Researcher: The target is the ribosomal silencing factor RsfS from Actinomycetes.

Target sequence: MAVSDTVLSAVHVAAKAAADKLSEDIVAIDVSSRLPFADAFLLASADTDRQVKAVVSAVEDELREAGFSVQRREGLEAATWVAVEADGLMVHVFQPEERHYYGLERLWKDCPRIDISADIQTAPAAVTA

Starting nanobody, numbered sequentially along the chain: QVQLVESGGGLVQTGGSLRLSCAASGRTSNIAAMGWFRQAPGKEREFVSSIFWGSAVSFYANSVKGRFTISRDNAKNTVYLQMNSLKAEDTAVYYCAAIVELEGSFIAPEDYDYWGQGTQVTVSS

Predicted complex (target, then binder):
């Protein structure tokens, strides 16, 4: 069985928060059948340590607001790779070079993707011609 | 050319705590991650926890989350596994392992390049 409805809800909340902070290359992966430590990953990139921290803060705030428990946050000091864990979801925010080096997407390229297209479209809707 | 030496195993009652240490020596500058696996009699070696050396980002098997904490001491090239609220099911030989080249998923034993000899943890009721 794939991820639970509870974990899917957390994915959507986190994806929207990451998109609202203009993070790049946002990807959600169902890892529940392959990993002994998480049901889903959400990956995002931001160019600088400041931007990484801003994305992480927004994701944590929105997850807490939606009622999820943020259990761990690691890597914030250097902010080249920050991991946030909440209720079966792990959110990973990277600077791009570190994302390439650690290669989490590559490691689980055969795992199903979770459709977050509706979540990531909300940020640009305010732009008018 | 990395040697790993575990210590800290022993006999402990259910609900008790132990702290495992794993000291790395040799050509340690290339270590990308270190982790802990365990193997109970008649079972396969299973993932317990890992920590990435550069970022300190860590991962835990669901069976140990909230009870075990992995940490590292960069100055000593040592990783620790703090094991609290121990259960009979935690009885196993615990192995330290290291990855020098990130090519696998870091949860399978086959992804780890170097291994310690193991330390016995026995949890009695």
């Amino acid at each position: 069985m794939a991820v639970s409805d509870t974990v899917l809800s957390a994915v959507h909340v986190a994806a929207k928060a990451a998109a609202d902070k203009l993070s790049e290359d946002i990807v959600a992966i169902d890892v529940s059948s392959r990993l002994p430590f998480a049901d889903a990953f959400l990956l995002a990139s931001a160019d600088t340590d400041r931007q990484v921290k801003a994305v992480v803060s927004a994701v944590e705030d929105e997850l807490r607001e939606a009622g999820f428990s943020v259990q761990r946050r690691e890597g914030l000091e250097a902010a080249t790779w920050v991991a946030v864990e909440a209720d079966g979801l792990m959110v990973h925010v990277f600077q791009p070079e570190e994302r390439h080096y650690y290669g989490l997407e590559r490691l689980w390229k055969d795992c199903p993707r979770i459709d977050i297209s509706a979540d990531i479209q909300t940020a640009p809707a305010a732009v008018t011609a | 050319q990395v040697q790993l030496v575990e210590s800290g195993g022993g006999l402990v009652q259910t609900g008790g705590s132990l702290r495992l240490s794993c000291a790395a020596s040799g050509r340690t500058s290339n270590i990308a991650a270190m982790g802990w696996f365990r193997q109970a009699p008649g079972k396969e070696r299973e993932f317990v926890s890992s920590i990435f050396w550069g970022s300190a980002v860590s991962f835990y098997a669901n069976s140990v989350k909230g009870r075990f904490t992995i940490s590292r001491d960069n100055a000593k090239n040592t990783v620790y596994l703090q094991m609290n609220s121990l259960k009979a099911e935690d009885t196993a030989v615990y192995y330290c392992a290291a990855i020098v080249e990130l090519e696998g998923s870091f949860i399978a034993p086959e992804d780890y390049d170097y291994w310690g000899q193991g330390t016995q943890v026995t949890v009695s009721s």

Modeller: Every structure and binding effect discussed here is a computational prediction, not a measurement.

Researcher: For the first round, estimate whether F52H in the binder's CDR2 improves, impairs or maintains binding.

Modeller: It likely impairs binding severely. The binder's Phe52 rests against target Trp81 and Tyr102, whereas the histidine variant cannot be placed reliably. A smaller, more polar ring probably suits these aromatic neighbours poorly.

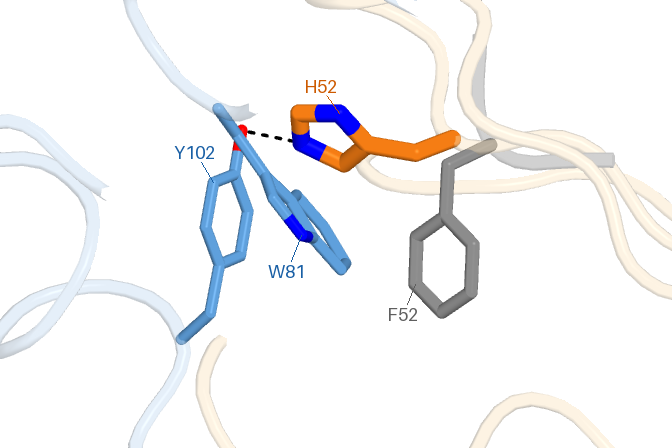
F52H beside target Trp81 and Tyr102, with the old side chain gray, the new one orange and target residues blue. Each close-up shows one of several predicted models, with close polar atoms joined by dashes; only those that persist from model to model count as bonds in the text.

Researcher: Does F52T+E103R+S105Y, spanning CDR2 and CDR3, help or hurt?

Modeller: Neither, by prediction. Thr52 keeps the contacts with target Trp81 and Tyr102, and Arg103, like the glutamate, only grazes target Leu107. Tyr105 retains the serine's contact with target Trp108 and also lies against Leu107, hydrogen bonding to its backbone. Hydrogen bonds appear from binder Ala32 and Ser55, but binder Phe106 leaves target Phe37 and Trp108. Gains and losses may cancel, and the parent sequence stays.

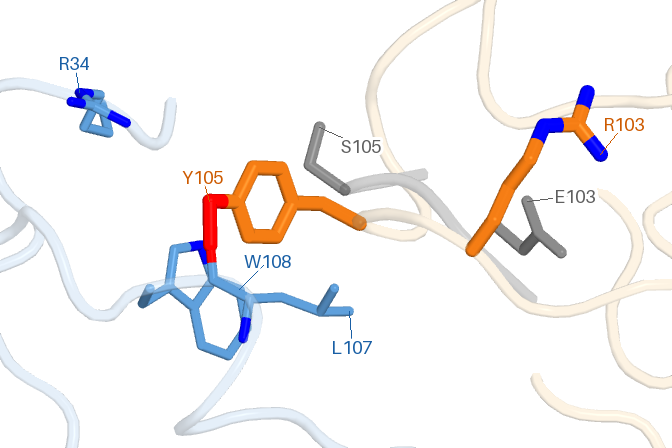
S105Y and E103R with target Arg34, Leu107 and Trp108.

Researcher: Were the binder to carry A56L+V57A+S58Y in CDR2, how would it fare?

Modeller: Likely far worse than the parent sequence, with no dependable model of the complex. In the parent, Ala56 skims target Glu74, Val57 sits against target Trp81 and Ala83, and Ser58 hydrogen bonds with target Arg72 and Glu74. Shrinking the valine while enlarging its neighbours could spoil this fit, though no single mutation can be blamed.

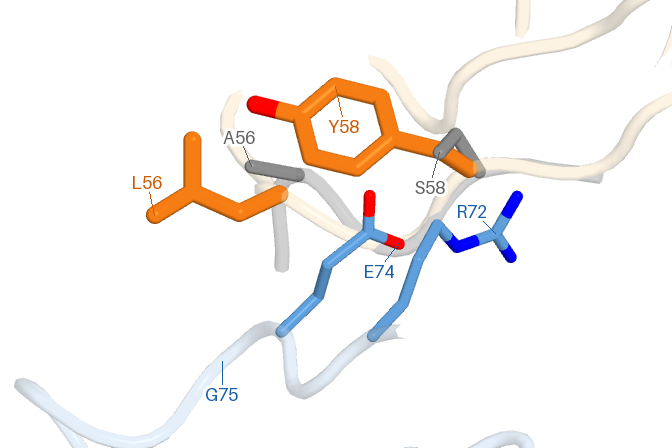
S58Y and A56L laid onto the earlier design's pose, with target Arg72, Glu74 and Gly75.

Researcher: What is your estimate for V57L+G104D+I107F?

Modeller: It likely impairs binding greatly, and its placement is uncertain. Leucine changes the branching at binder position 57, while aspartate adds charge to CDR3 near target Leu107. Phenylalanine may be too bulky where binder Ile107 meets the target's Leu35, Pro36 and Phe37 loop, but these effects cannot be separated.

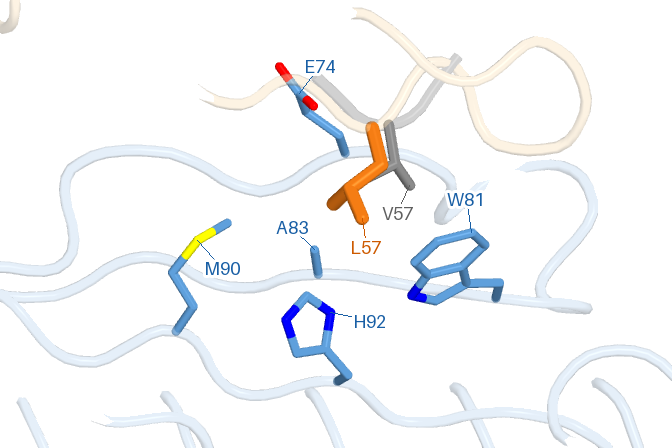
V57L with target Glu74, Trp81, Ala83, Met90 and His92.

Researcher: Say whether G104S alone helps or hurts.

Modeller: Neither is predicted, so the parent sequence stands. Serine brushes target Leu107 just as glycine does, and binder Leu102 loses contact with target Tyr101 at no evident cost. This peripheral position seems to have room for a small side chain.

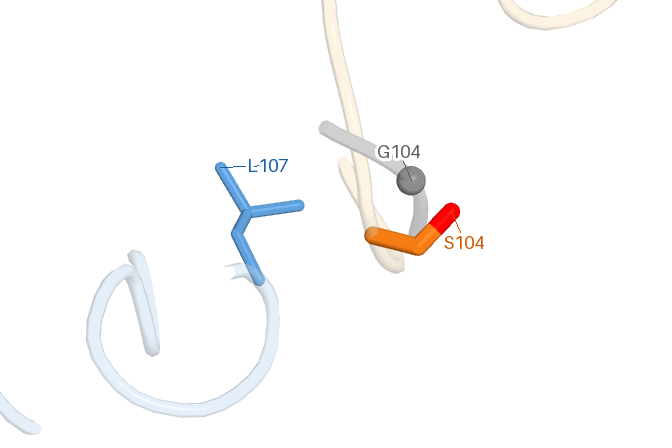
G104S beside target Leu107.

Researcher: How would a binder with F59W+I107G fare?

Modeller: Likely far worse, with no trustworthy binding arrangement. The parent's Phe59, in CDR2, nestles among target Phe37, Trp81, Met90 and His92, where tryptophan may not fit. Glycine also removes the side chain covering the target's Leu35 to Phe37 loop. Either could be responsible.

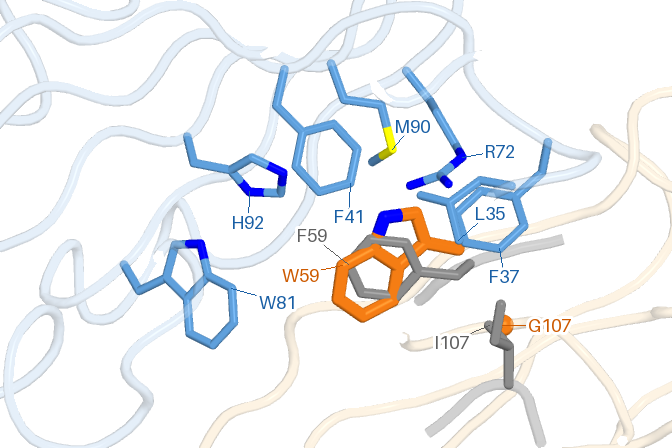
F59W and I107G with target Leu35, Phe37, Phe41, Arg72, Trp81, Met90 and His92.

Researcher: Estimate the effect of F52M+V57Y+S58G.

Modeller: It likely impairs binding severely, leaving no reliable complex to inspect. The binder loses the ring beside target Trp81 and Tyr102 and the hydroxyl that bonds to target Glu74. Tyrosine may also crowd the valine's place against target Trp81 and Ala83.

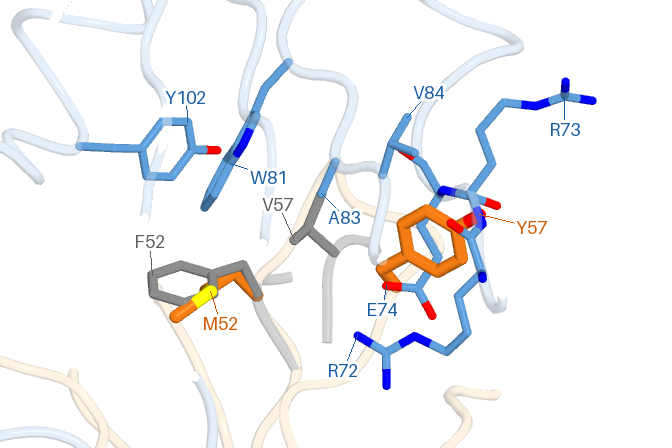
V57Y and F52M laid onto the earlier design's pose, with target Arg72, Arg73, Glu74, Trp81, Ala83, Val84 and Tyr102.

Researcher: Does V57I help or hurt?

Modeller: It is predicted to help, and becomes the parent sequence. Ile57 keeps the contacts with target Trp81 and Ala83 and reaches Glu74, while binder Ser55 gains a backbone hydrogen bond with target Tyr102. Isoleucine preserves valine's branching near the backbone, and its extra carbon probably fills spare space over the target's strands.

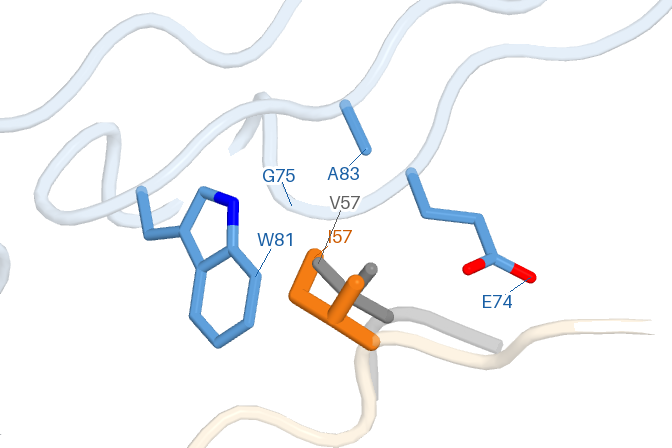
V57I with target Glu74, Gly75, Trp81 and Ala83.

Researcher: Were that binder to carry I57Y+E103D+G104F, how would it compare?

Modeller: Likely far worse, and it cannot be positioned with confidence. Binder residues 103 and 104 only skim target Leu107 in the parent, whereas Ile57 is well seated. Tyr57 again accompanies a large drop, which suggests crowding, though the shorter acid and the bulky Phe104 could contribute.

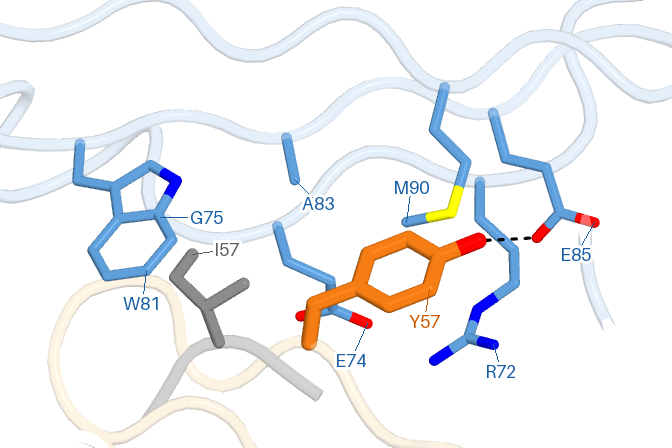
I57Y with target Arg72, Glu74, Gly75, Trp81, Ala83, Glu85 and Met90.

Researcher: What do you expect from A32I+S55K+A56G, in CDR1 and CDR2?

Modeller: It likely improves binding, and all three mutations carry forward. Lys55 stays against target Trp81 and Tyr102, exchanging the backbone bond to Tyr102 for a hydrogen bond to target Thr80 and a salt bridge with target Glu98. Ile32 lightly touches target Tyr101 and Tyr102, where alanine makes no lasting contact. Gly56 still skims target Glu74. The credit cannot be divided.

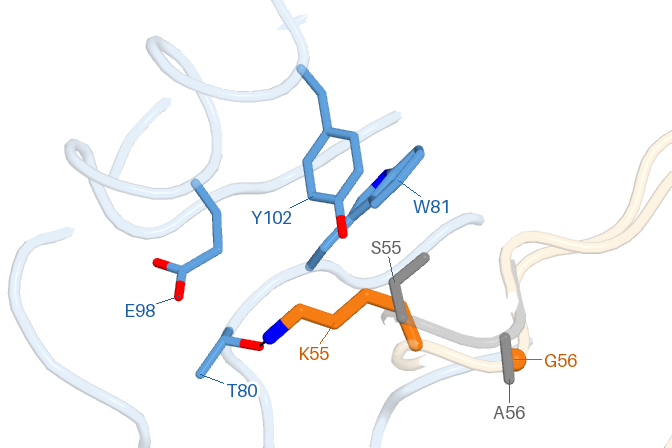
S55K and A56G with target Thr80, Trp81, Glu98 and Tyr102.

Researcher: Say whether G54N+S105P+I107V helps or hurts.

Modeller: It helps in the prediction, giving the next parent sequence. Asn54 brings a faint new CDR2 contact with target Tyr102. Pro105 settles against target Trp108, which serine only grazes in the preceding parent, and Val107 keeps the contacts with target Leu35, Pro36 and Phe37. Proline stacks well on aromatic rings and may stiffen CDR3, though its contribution is not isolated.

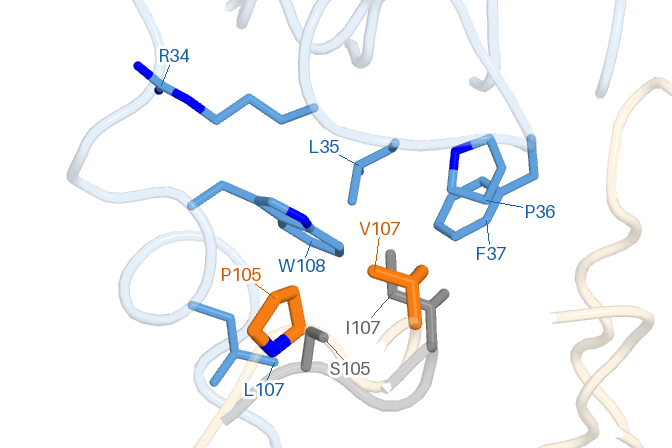
I107V and S105P with target Arg34, Leu35, Pro36, Phe37, Leu107 and Trp108.

Researcher: How would the binder fare with S58N?

Modeller: Likely far worse than the parent sequence. Ser58 hydrogen bonds to target Arg72 and Glu74 through both backbone and side chain. Asparagine keeps the bonds to Arg72 but merely rests against Glu74. Polarity alone seems insufficient: the short hydroxyl probably gives the spacing these bonds need.

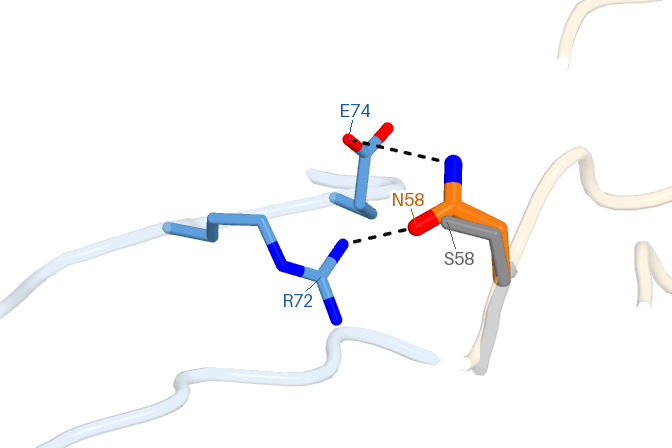
S58N with target Arg72 and Glu74.

Researcher: Estimate what N30D in CDR1 does.

Modeller: It likely maintains binding, and is not adopted. Neither residue makes lasting contact with the target, so the added charge presumably has little to act on.

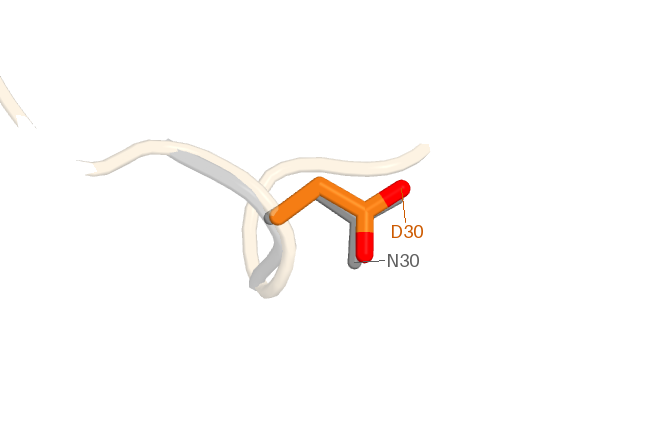
N30D, with no target residue close enough to be drawn.

Researcher: Does G56A+F59Y+L102N help or hurt?

Modeller: It is predicted to hurt greatly. Ala56 still skims target Glu74, and Tyr59 keeps the contacts with target Phe37, Met90 and His92. In CDR3, however, Asn102 gives up leucine's contact with target Leu107, and binder Phe106 leaves target Phe37 and Trp108. Lost hydrophobic contact is a plausible cause, though the hydroxyl on Tyr59 could also be costly in its largely nonpolar surroundings.

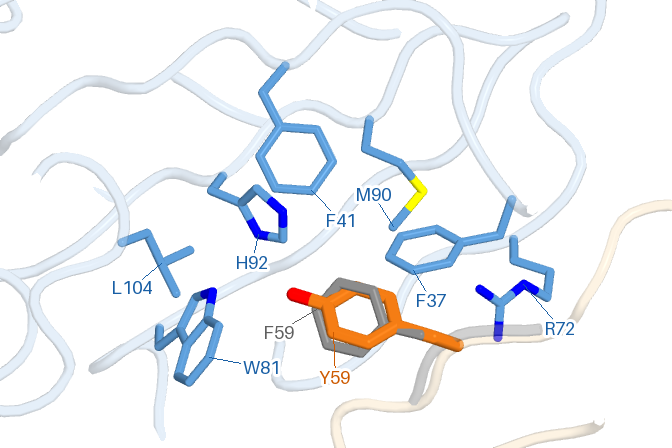
F59Y with target Phe37, Phe41, Arg72, Trp81, Met90, His92 and Leu104.

Researcher: Were the binder to carry G56P, how would it compare?

Modeller: Likely on par with the parent sequence, which keeps glycine. Proline lightly touches target Gly75 as well as Glu74. The loop apparently accepts the rigid ring but gains little from such glancing contact.

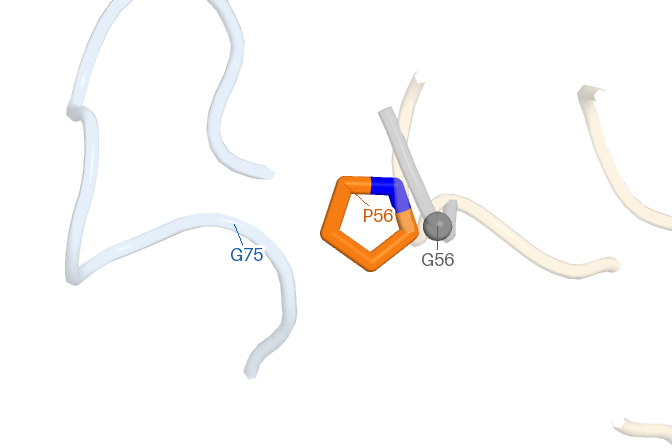
G56P beside target Gly75.

Researcher: What is your estimate for F52A?

Modeller: It likely impairs binding. Ala52 still meets target Trp81 but no longer reaches Tyr102. Binder Leu102 also loses target Leu107, and binder Phe106 loses target Phe37 and Trp108, so the phenyl ring may help support CDR3. A ring is not always required, given the earlier combination with Thr52.

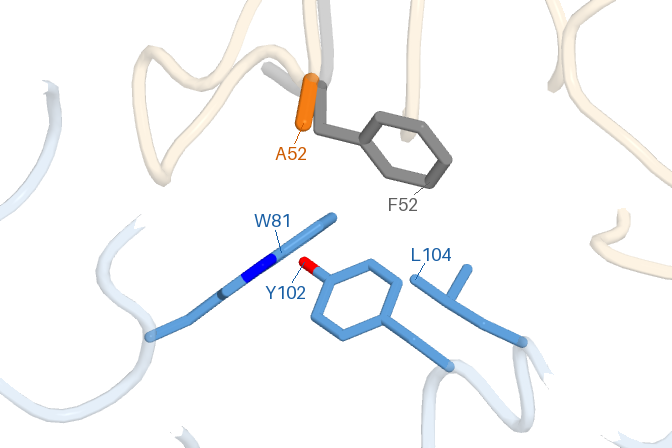
F52A with target Trp81, Tyr102 and Leu104.

Researcher: Say whether A33L+K55S helps or hurts.

Modeller: It is predicted to help, and both mutations are kept. Ser55 retains contact with target Trp81 but gives up lysine's interactions with Thr80, Glu98 and Tyr102. Leu33 in CDR1, like alanine, has no lasting target contact. The contacts do not explain the gain, but the salt bridge appears dispensable.

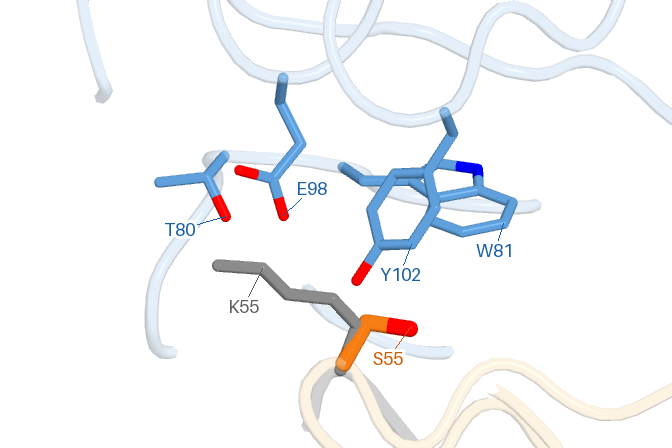
K55S with target Thr80, Trp81, Glu98 and Tyr102.

Researcher: Which design is best overall?

Modeller: This last one, carrying A32I+A33L+G54N+A56G+V57I+S105P+I107V. It is predicted to bind far better than the start, with a confidently modelled interface.

Final sequence: QVQLVESGGGLVQTGGSLRLSCAASGRTSNIILMGWFRQAPGKEREFVSSIFWNSGISFYANSVKGRFTISRDNAKNTVYLQMNSLKAEDTAVYYCAAIVELEGPFVAPEDYDYWGQGTQVTVSS

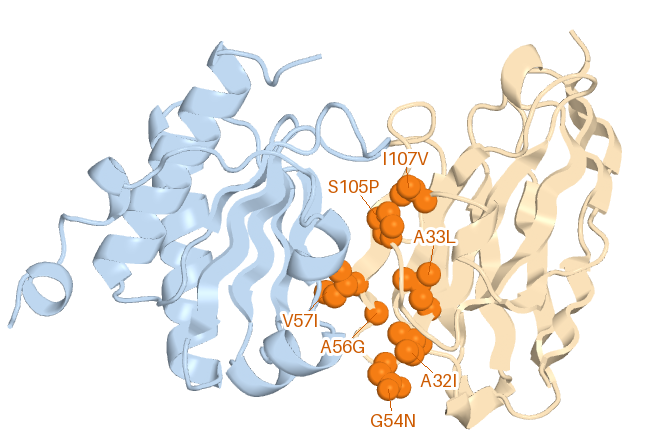
The final complex, with the target pale blue, the binder pale orange and side chains that differ from the start as orange spheres.

Researcher: What does this target want from a binder?

Modeller: The predictions favor a closely fitted hydrophobic surface with precise hydrogen bonds alongside it. In CDR2, that means Phe52 against target Trp81 and Tyr102, branched Ile57 over Trp81 and Ala83, and Phe59 against Phe37, Met90 and His92. Binder Ser58 supplies the small hydroxyl for target Arg72 and Glu74.

In CDR3, the favored design sets nonpolar Leu102 and Phe106 against the target's Leu107 and Trp108 patch, and compact Val107 against its Leu35 to Phe37 loop. CDR1 adds Ile32 on target Tyr102. Framework residues Phe47, Tyr60, Asn62 and Lys65 also take part, the lysine pairing with target Glu85, although none is varied here.

The predictions disfavor histidine or alanine at binder position 52 and asparagine at 58. Tyrosine at 57, larger rings at 59, asparagine at 102 and glycine or phenylalanine at 107 are suspect, but only from combinations. Peripheral binder positions 30, 56 and 104 tolerate the single mutations tried, without predicted gain.